Interviewer: The target is a pyruvate:ferredoxin oxidoreductase core domain-containing protein from Anaerolineae: MDEVEGAEIGIIAFGTTRFAIEEARDRLAADGVKTSFMRLRALPVNDAVRDFVARYKRVYVIEMNRDGQMHAILQTEVPELATRLVSLAFLDGMPLTARWVVEAIDSN

The starting antibody Fv, numbered sequentially along each chain, is: VH: QVQLQHSGGGLEQPGGSLRISCAASGFDFSKYGMSWVRQAPGKGLQWVSTIKAVPSITHYADSVRGRFTVSRDTSKNMVYLQMNSLRVEDTALYYCVKVNFGLGFWGQGTLVTVSS VL: DIQMTQSPATLSVSPGETVTLSCRASQSIRSFLAWYRHKAGQAPMILVSGDSGRASGAPARFSGSGYGTEFTLTITSLQSEDFAVYYCLQDYTSKQTFGQGTKVEVK

Predicted starting complex, target first:
Amino acid sequence: MDEVEGAEIGIIAFGTTRFAIEEARDRLAADGVKTSFMRLRALPVNDAVRDFVARYKRVYVIEMNRDGQMHAILQTEVPELATRLVSLAFLDGMPLTARWVVEAIDSN
Amino acid sequence: QVQLQHSGGGLEQPGGSLRISCAASGFDFSKYGMSWVRQAPGKGLQWVSTIKAVPSITHYADSVRGRFTVSRDTSKNMVYLQMNSLRVEDTALYYCVKVNFGLGFWGQGTLVTVSS
Amino acid sequence: DIQMTQSPATLSVSPGETVTLSCRASQSIRSFLAWYRHKAGQAPMILVSGDSGRASGAPARFSGSGYGTEFTLTITSLQSEDFAVYYCLQDYTSKQTFGQGTKVEVK
Repeated sequence: MDEVEGAEIGIIAFGTTRFAIEEARDRLAADGVKTSFMRLRALPVNDAVRDFVARYKRVYVIEMNRDGQMHAILQTEVPELATRLVSLAFLDGMPLTARWVVEAIDSN
Repeated sequence: QVQLQHSGGGLEQPGGSLRISCAASGFDFSKYGMSWVRQAPGKGLQWVSTIKAVPSITHYADSVRGRFTVSRDTSKNMVYLQMNSLRVEDTALYYCVKVNFGLGFWGQGTLVTVSS
Repeated sequence: DIQMTQSPATLSVSPGETVTLSCRASQSIRSFLAWYRHKAGQAPMILVSGDSGRASGAPARFSGSGYGTEFTLTITSLQSEDFAVYYCLQDYTSKQTFGQGTKVEVK
């Protein structure tokens, strides 16, 4: 977990490479967009995840699952904060890239 | 299919102003950033400015900051570049570019000539 | 600002050859590098996007590699439309910069 003071945006990633996300976060910071980051490796969702979602105005859920399954699970687990969760799910046979992450956040 | 249609180019004097425009179609304009890239005669490509989709954050090359303003009108699918305090070195072919995995799709450009 | 240096400045080659173009960044840009082909009288075309590989619609003969400061574009079996100017672009910072270009011309 990498929490950044003053960030209004959180990023949750499930089953993705940490490297691409770290590159994307550096690029967003160059635009003045601070982000905090949590990597999810397993279920069930615990209190640390709930606390993370509660800290930020908008939380992007990045997953290589076209249907956004992790996003749907999180909405069920933290229903009072569900409107903060934004699904960034993609499965097109290509690896997760930092450029994709930046452009997806810039579009949502 | 993606189309980017340019308009508004022409001849202007140093110190003058000109607005160039780009009409977008064939994609959800509200989801994509747009960039301006220019090429002066005999020179390479130069990035000029970018306007992001959400939020609409803008960035400028140092050579144009304070003089050029990029903007967009999502209701009309238009991106604009307002060019003030024009200089001879602003003479170039100006490309409107859809941002998609970088500078992904380019219009054919519009010529801006600045000379006295 | 990040400077992008392309080499060679000009490359004289025959159709069907395999060529490699180089791009060097003045500091690490990680994977934020893209390659473009620009034929006179046409709009530039994206060929390769950093860590995303070959761009949609780009011919299979184009491939890119590199990370950090050193990048290459390889064109296998050069076609007639490949005699053009090639640019690399960094967008690691908010101020994007192109290299000066490599002209690929017929021998």

Designer: All structures and binding effects here are computed, not measured, and may be mistaken.

Interviewer: Quick sanity check on light L33V with light S52F. L33 grazes the target's R99, and S52 its M94 and T97. Gain, loss, or wash?

Designer: A predicted wash, so the parent, our best design so far, stays. V33's backbone hydrogen-bonds to R99, and light D51 gains a salt bridge there, but F52 only brushes it. Why the added contacts bring no benefit is unclear.

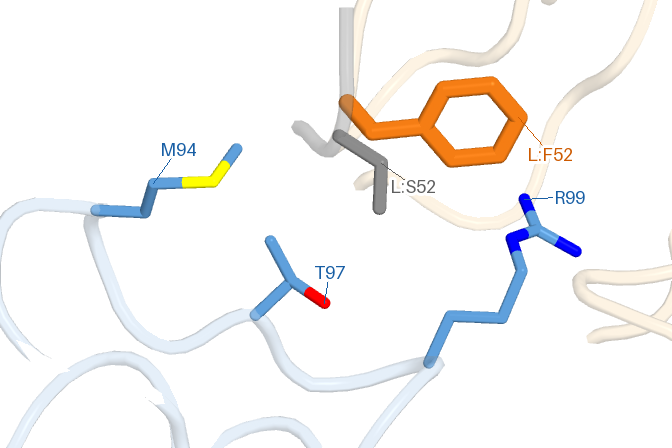
Light S52F near target M94, T97 and R99, with the old side chain gray, the new one orange and target residues blue. Dashes in these pictures mark polar contacts in a single prediction; the text follows the consensus of the predictions, so the two can differ.

Interviewer: Heavy K31 hydrogen-bonds through its backbone to target S107. Would K31N make a stronger or weaker candidate?

Designer: Weaker, the predictions suggest. Asparagine keeps that bond, so the contacts don't explain the drop.

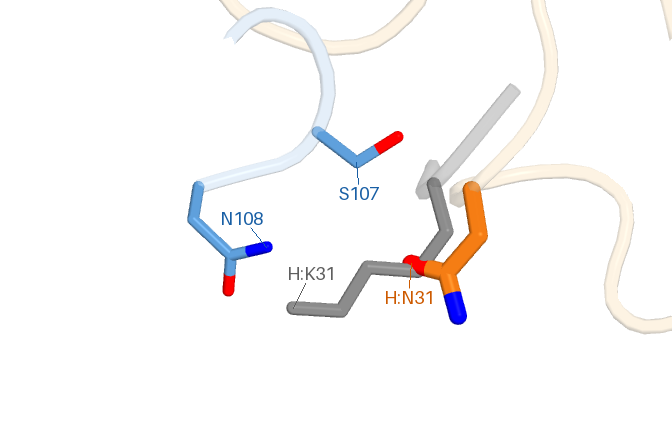
Heavy K31N beside target S107 and N108.

Interviewer: Could heavy K31Y, K52R and G102R together weaken the interaction? The backbones of K31 and G102 bond to target S107 and E103, while K52 forms salt bridges with target D31 and D106, close to R27.

Designer: Yes, severely, by prediction. No reliable pose emerges, so I can't describe new contacts or divide the blame.

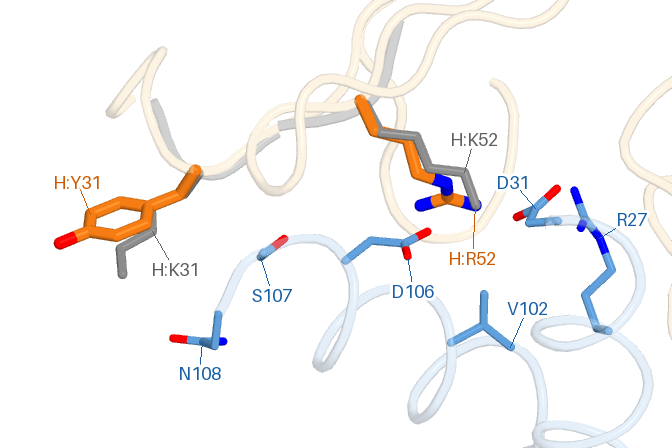
Heavy K52R and K31Y laid onto the parent's pose, near target R27, D31, D106 and S107.

Interviewer: Can I order heavy K52R alone, changing the residue that bridges those two aspartates, without worrying about binding?

Designer: No, predicted binding drops sharply, again without a trustworthy pose. Arginine keeps the charge, but its broader tip may fit poorly between the aspartates with target R27 so near.

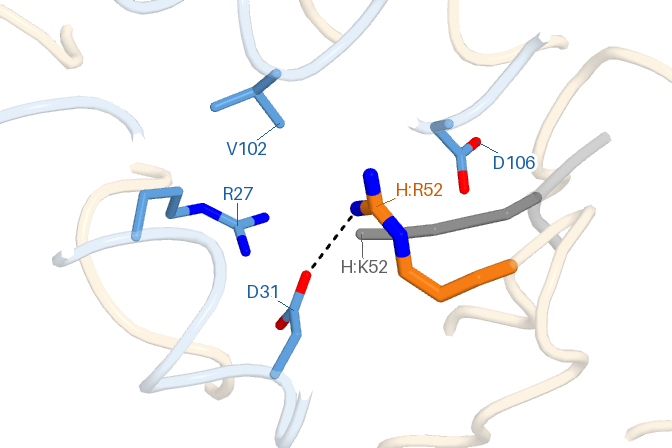
Heavy K52R among target R27, D31, V102 and D106.

Interviewer: Back to light S52 in CDR-L2, at the fringe of target M94 and T97. Is S52E deleterious?

Designer: No, it is predicted to be advantageous, and this becomes the parent. Glutamate hydrogen-bonds to T97, packs against T97 and R99, and forms a salt bridge with R99. It probably supplies reach that serine lacks, plus a complementary charge that phenylalanine cannot offer.

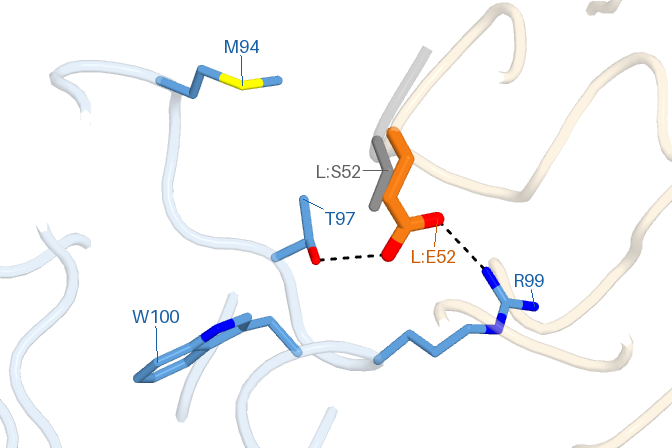
Light S52E with target M94, T97, R99 and W100.

Interviewer: Do heavy K31P, light D51H and light E52Y cost us anything? K31 has its backbone bond to S107, D51 rests against T97 near the acidic E23, and E52 holds T97 and R99.

Designer: Yes, some modelled binding is lost. P31 lies against S107, but H51 has no consistent contact and Y52 merely skims M94. Removing two acids near R99 is a plausible cause, though proline may contribute.

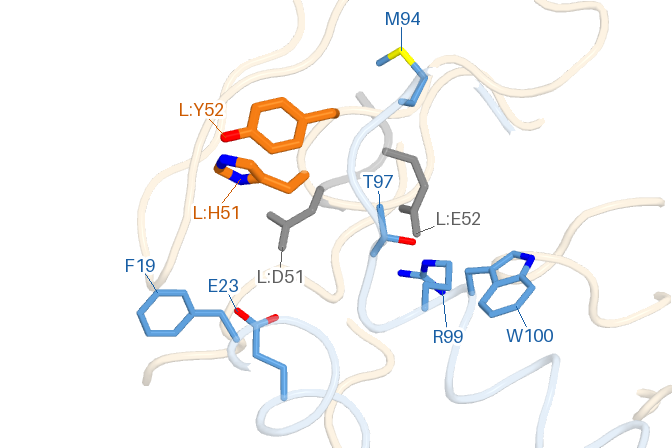
Light E52Y and D51H near target E23, M94, T97 and R99.

Interviewer: Heavy V99 scarcely reaches target E103, and light K95 has no stable target contact. V99N with K95P: gain, loss, or wash?

Designer: A computed gain, and both mutations carry forward. Neither residue adds a contact. Elsewhere, heavy F101 gains packing against E103, and light S31 and F32 engage E23 more, while heavy K31, V54 and G102 lose backbone hydrogen bonds. The CDR3 loops may settle differently, but I can't credit either mutation alone.

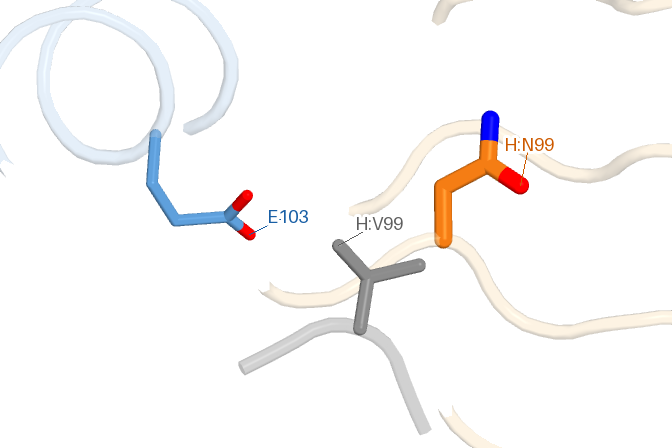
Heavy V99N near target E103.

Interviewer: Would heavy N99D with light D91Q be stronger or weaker? N99 just brushes E103. D91 forms salt bridges with target R27 and R99, plus a backbone bond to R27.

Designer: Much weaker, going by the prediction. Q91 keeps the backbone bond but loses both salt bridges, and heavy F101 loses contacts with W100 and E103. Neutralizing an acid between two arginines is probably costly. D99, now without a lasting contact, might also be repelled by E103.

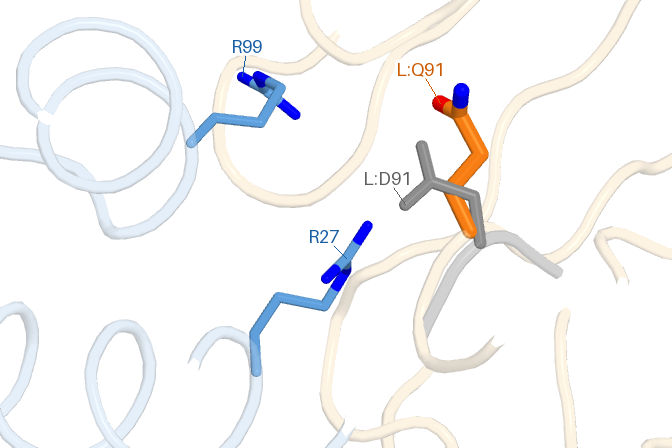
Light D91Q with target R27 and R99.

Interviewer: Heavy G102, in CDR-H3, now only grazes target R99. Could G102R by itself weaken the interaction?

Designer: Yes, it is expected to weaken it greatly. The arginine packs against R99, while neighboring heavy F101 loses its backbone bond to E103. A bulky positive side chain beside another probably disturbs a loop that glycine lets sit close.

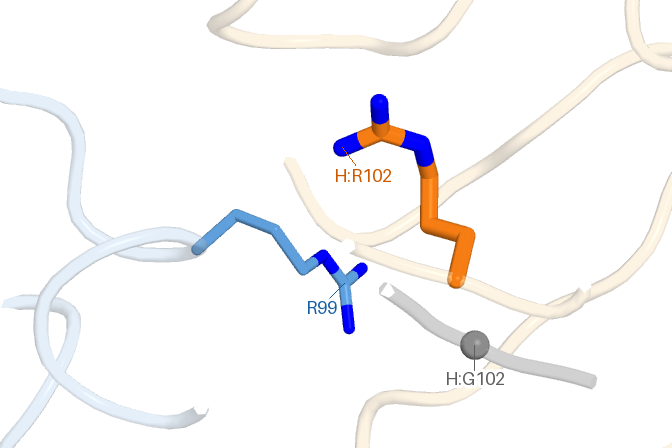
Heavy G102R beside target R99.

Interviewer: Can I safely order heavy Y32I with light R30P? Y32 makes marginal contact with E103, while R30 lies against E23 and pairs with target D26.

Designer: No, modelled binding falls steeply. I32 just skims S107, and P30 keeps the E23 packing but loses the salt bridge. Light D51 also loses its bonds to the backbone of A98 and R99. The missing charge and proline's rigidity are suspects, though Y32I could matter too.

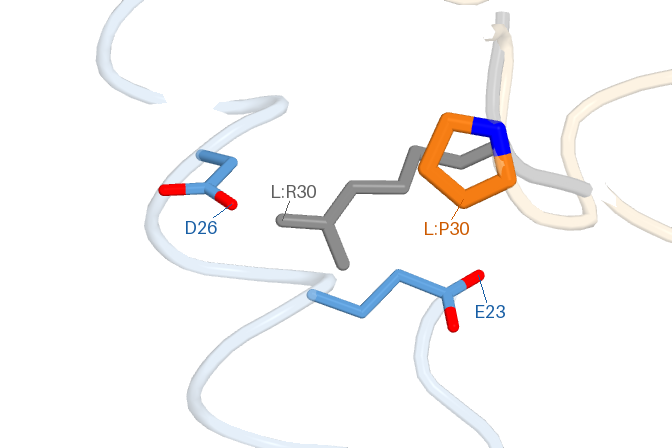
Light R30P with target E23 and D26.

Interviewer: Light F32 nestles among target E23, R27, A98, R99 and V102. Is F32M deleterious?

Designer: Yes, heavily so in the prediction, which finds no convincing pose. Methionine is hydrophobic too, but a flexible chain probably cannot replace a flat ring wedged between two helices.

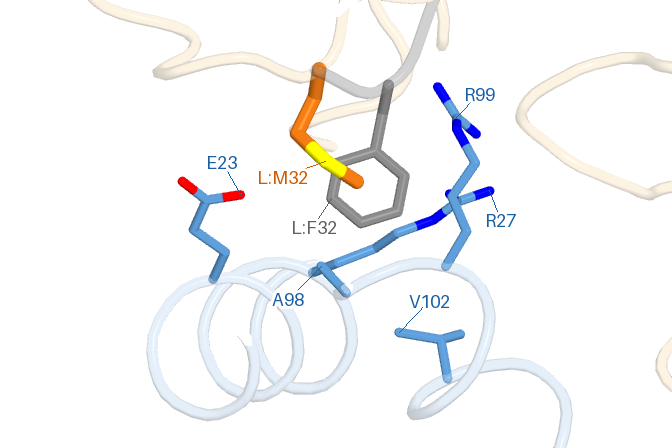
Light F32M amid target E23, R27, A98, R99 and V102.

Interviewer: Do light R30K, Y92F and Q96K cost anything? R30 contacts E23 and D26, Y92 leans on R27, and Q96 has no regular partner.

Designer: No, they gain predicted binding, and all three enter the parent. K30 preserves the packing and salt bridge. F92 spreads across D26, R27 and A30, with a backbone bond to R27, and light Y67 gains contacts with E23. Dropping the hydroxyl may let the ring lie closer to the helix. K96 puts a like charge near R27, which looks unfavorable, but the individual effects aren't separable.

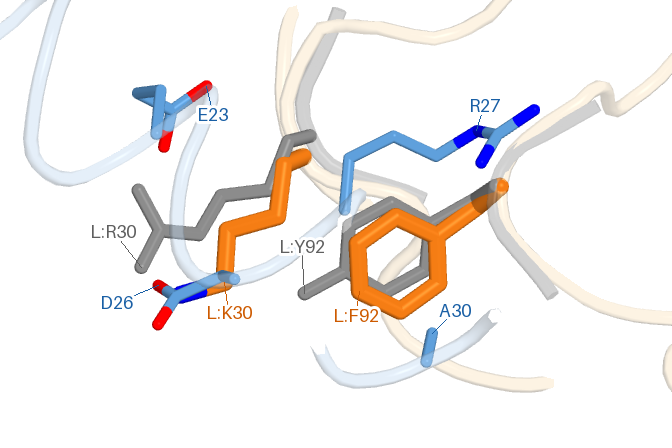
Light Y92F and R30K along target E23, D26, R27 and A30.

Interviewer: Now light K30H and F92Q, replacing that partner of D26 and that ring over D26, R27 and A30. Gain, loss, or wash?

Designer: A predicted loss. H30 still meets E23 but makes no salt bridge, and Q92 hardly reaches its three neighbors. Histidine is mostly uncharged and glutamine lacks a broad nonpolar face, so either could be responsible.

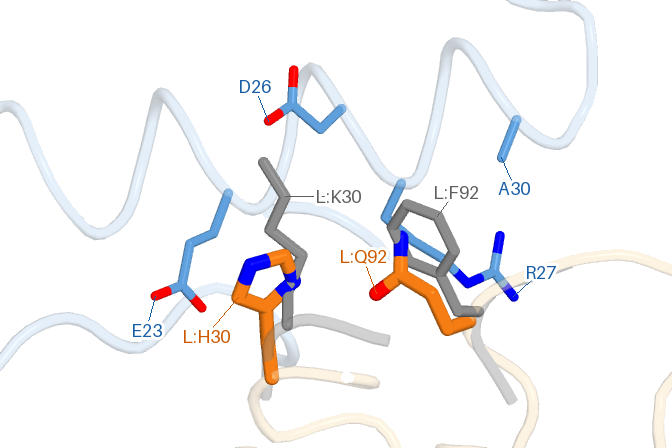
Light F92Q and K30H along target E23, D26, R27 and A30.

Interviewer: Would heavy V54N with light K30G and E52R be stronger or weaker? V54 brushes S107, K30 holds E23 and D26, and E52 packs against T97 and R99, hydrogen-bonding to T97.

Designer: Far weaker, as modelled. Neither N54 nor R52 holds a target contact, and G30 only grazes E23. Glycine removes the D26 salt bridge, and arginine is likely repelled by R99, though no mutation is isolated here.

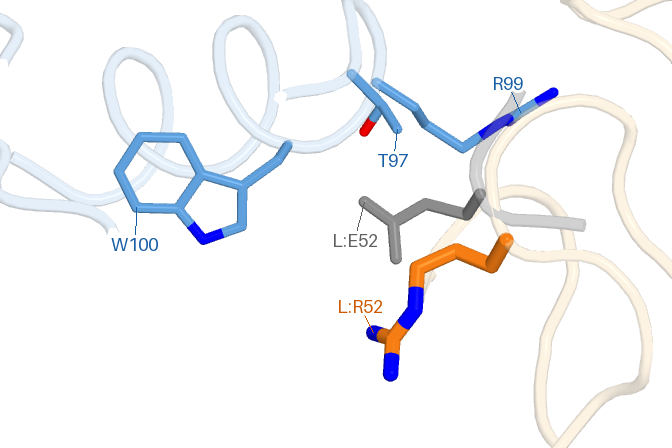
Light E52R near target T97, R99 and W100.

Interviewer: In this parent, heavy K31 only skims S107. Could K31N weaken the interaction here?

Designer: Unlikely; predicted binding stays similar, and we keep the parent. N31 skims S107 too. The same mutation hurts in the starting design, so perhaps the position matters less once its backbone bond is gone.

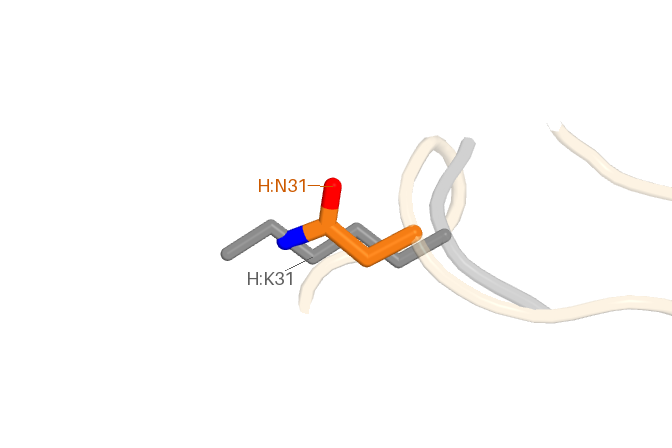
Heavy K31N, with no target residue close enough to draw.

Interviewer: Can I order heavy F101E with light F32Q without worry? F101 packs against R99, W100 and E103, with a backbone bond to E103, and F32 sits between the two helices.

Designer: No, expected binding plunges, with no dependable pose. Both rings give way to polar side chains, and glutamate may repel E103. Since even methionine fares badly at light 32, F32Q could suffice, leaving the effect of F101E uncertain.

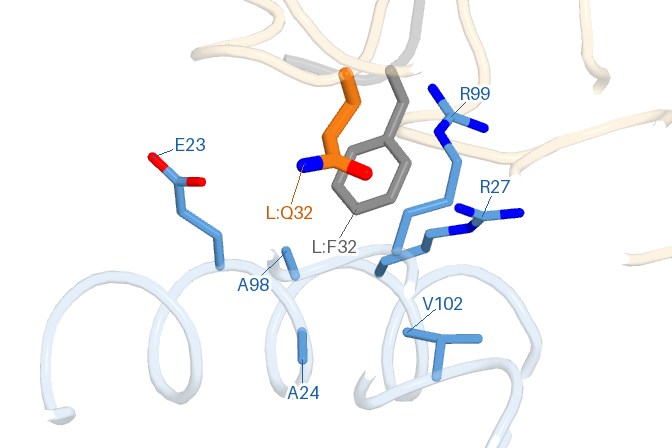
Light F32Q amid target E23, A24, R27, A98, R99 and V102.

Interviewer: Which design is best overall?

Designer: The one carrying heavy V99N and light R30K, S52E, Y92F, K95P and Q96K, with a confidently modelled interface and far better predicted binding than the start: VH: QVQLQHSGGGLEQPGGSLRISCAASGFDFSKYGMSWVRQAPGKGLQWVSTIKAVPSITHYADSVRGRFTVSRDTSKNMVYLQMNSLRVEDTALYYCVKNNFGLGFWGQGTLVTVSS VL: DIQMTQSPATLSVSPGETVTLSCRASQSIKSFLAWYRHKAGQAPMILVSGDEGRASGAPARFSGSGYGTEFTLTITSLQSEDFAVYYCLQDFTSPKTFGQGTKVEVK

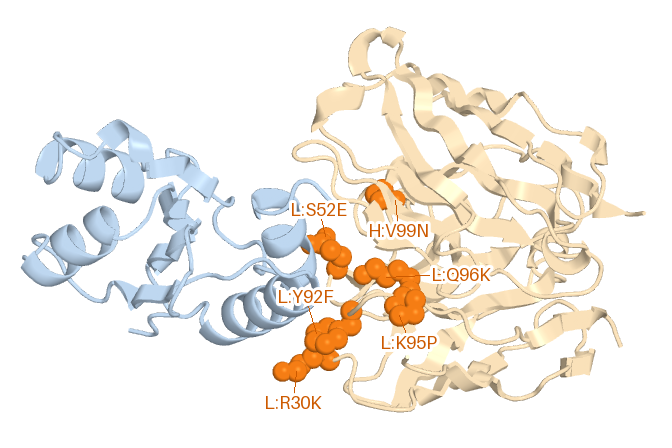
The final complex, target pale blue and binder pale orange, with side chains that differ from the start as orange spheres.

Interviewer: What does this target want from a binder?

Designer: The predictions favor aromatic rings against its helices: light F32 between them, light F92 over D26, R27 and A30, and heavy F101 by W100. Of these, only F32 is changed in isolation.

They also favor matched charges. Acids suit light 91, between target R27 and R99, and light 51 and 52, beside T97 and R99. Lysine or arginine suits light 30, facing D26, while heavy 52 prefers lysine over arginine for target D31 and D106.

They disfavor replacing the rings with flexible side chains, stripping those charges, or bringing arginine up against R99, particularly at heavy 102, where glycine is best kept.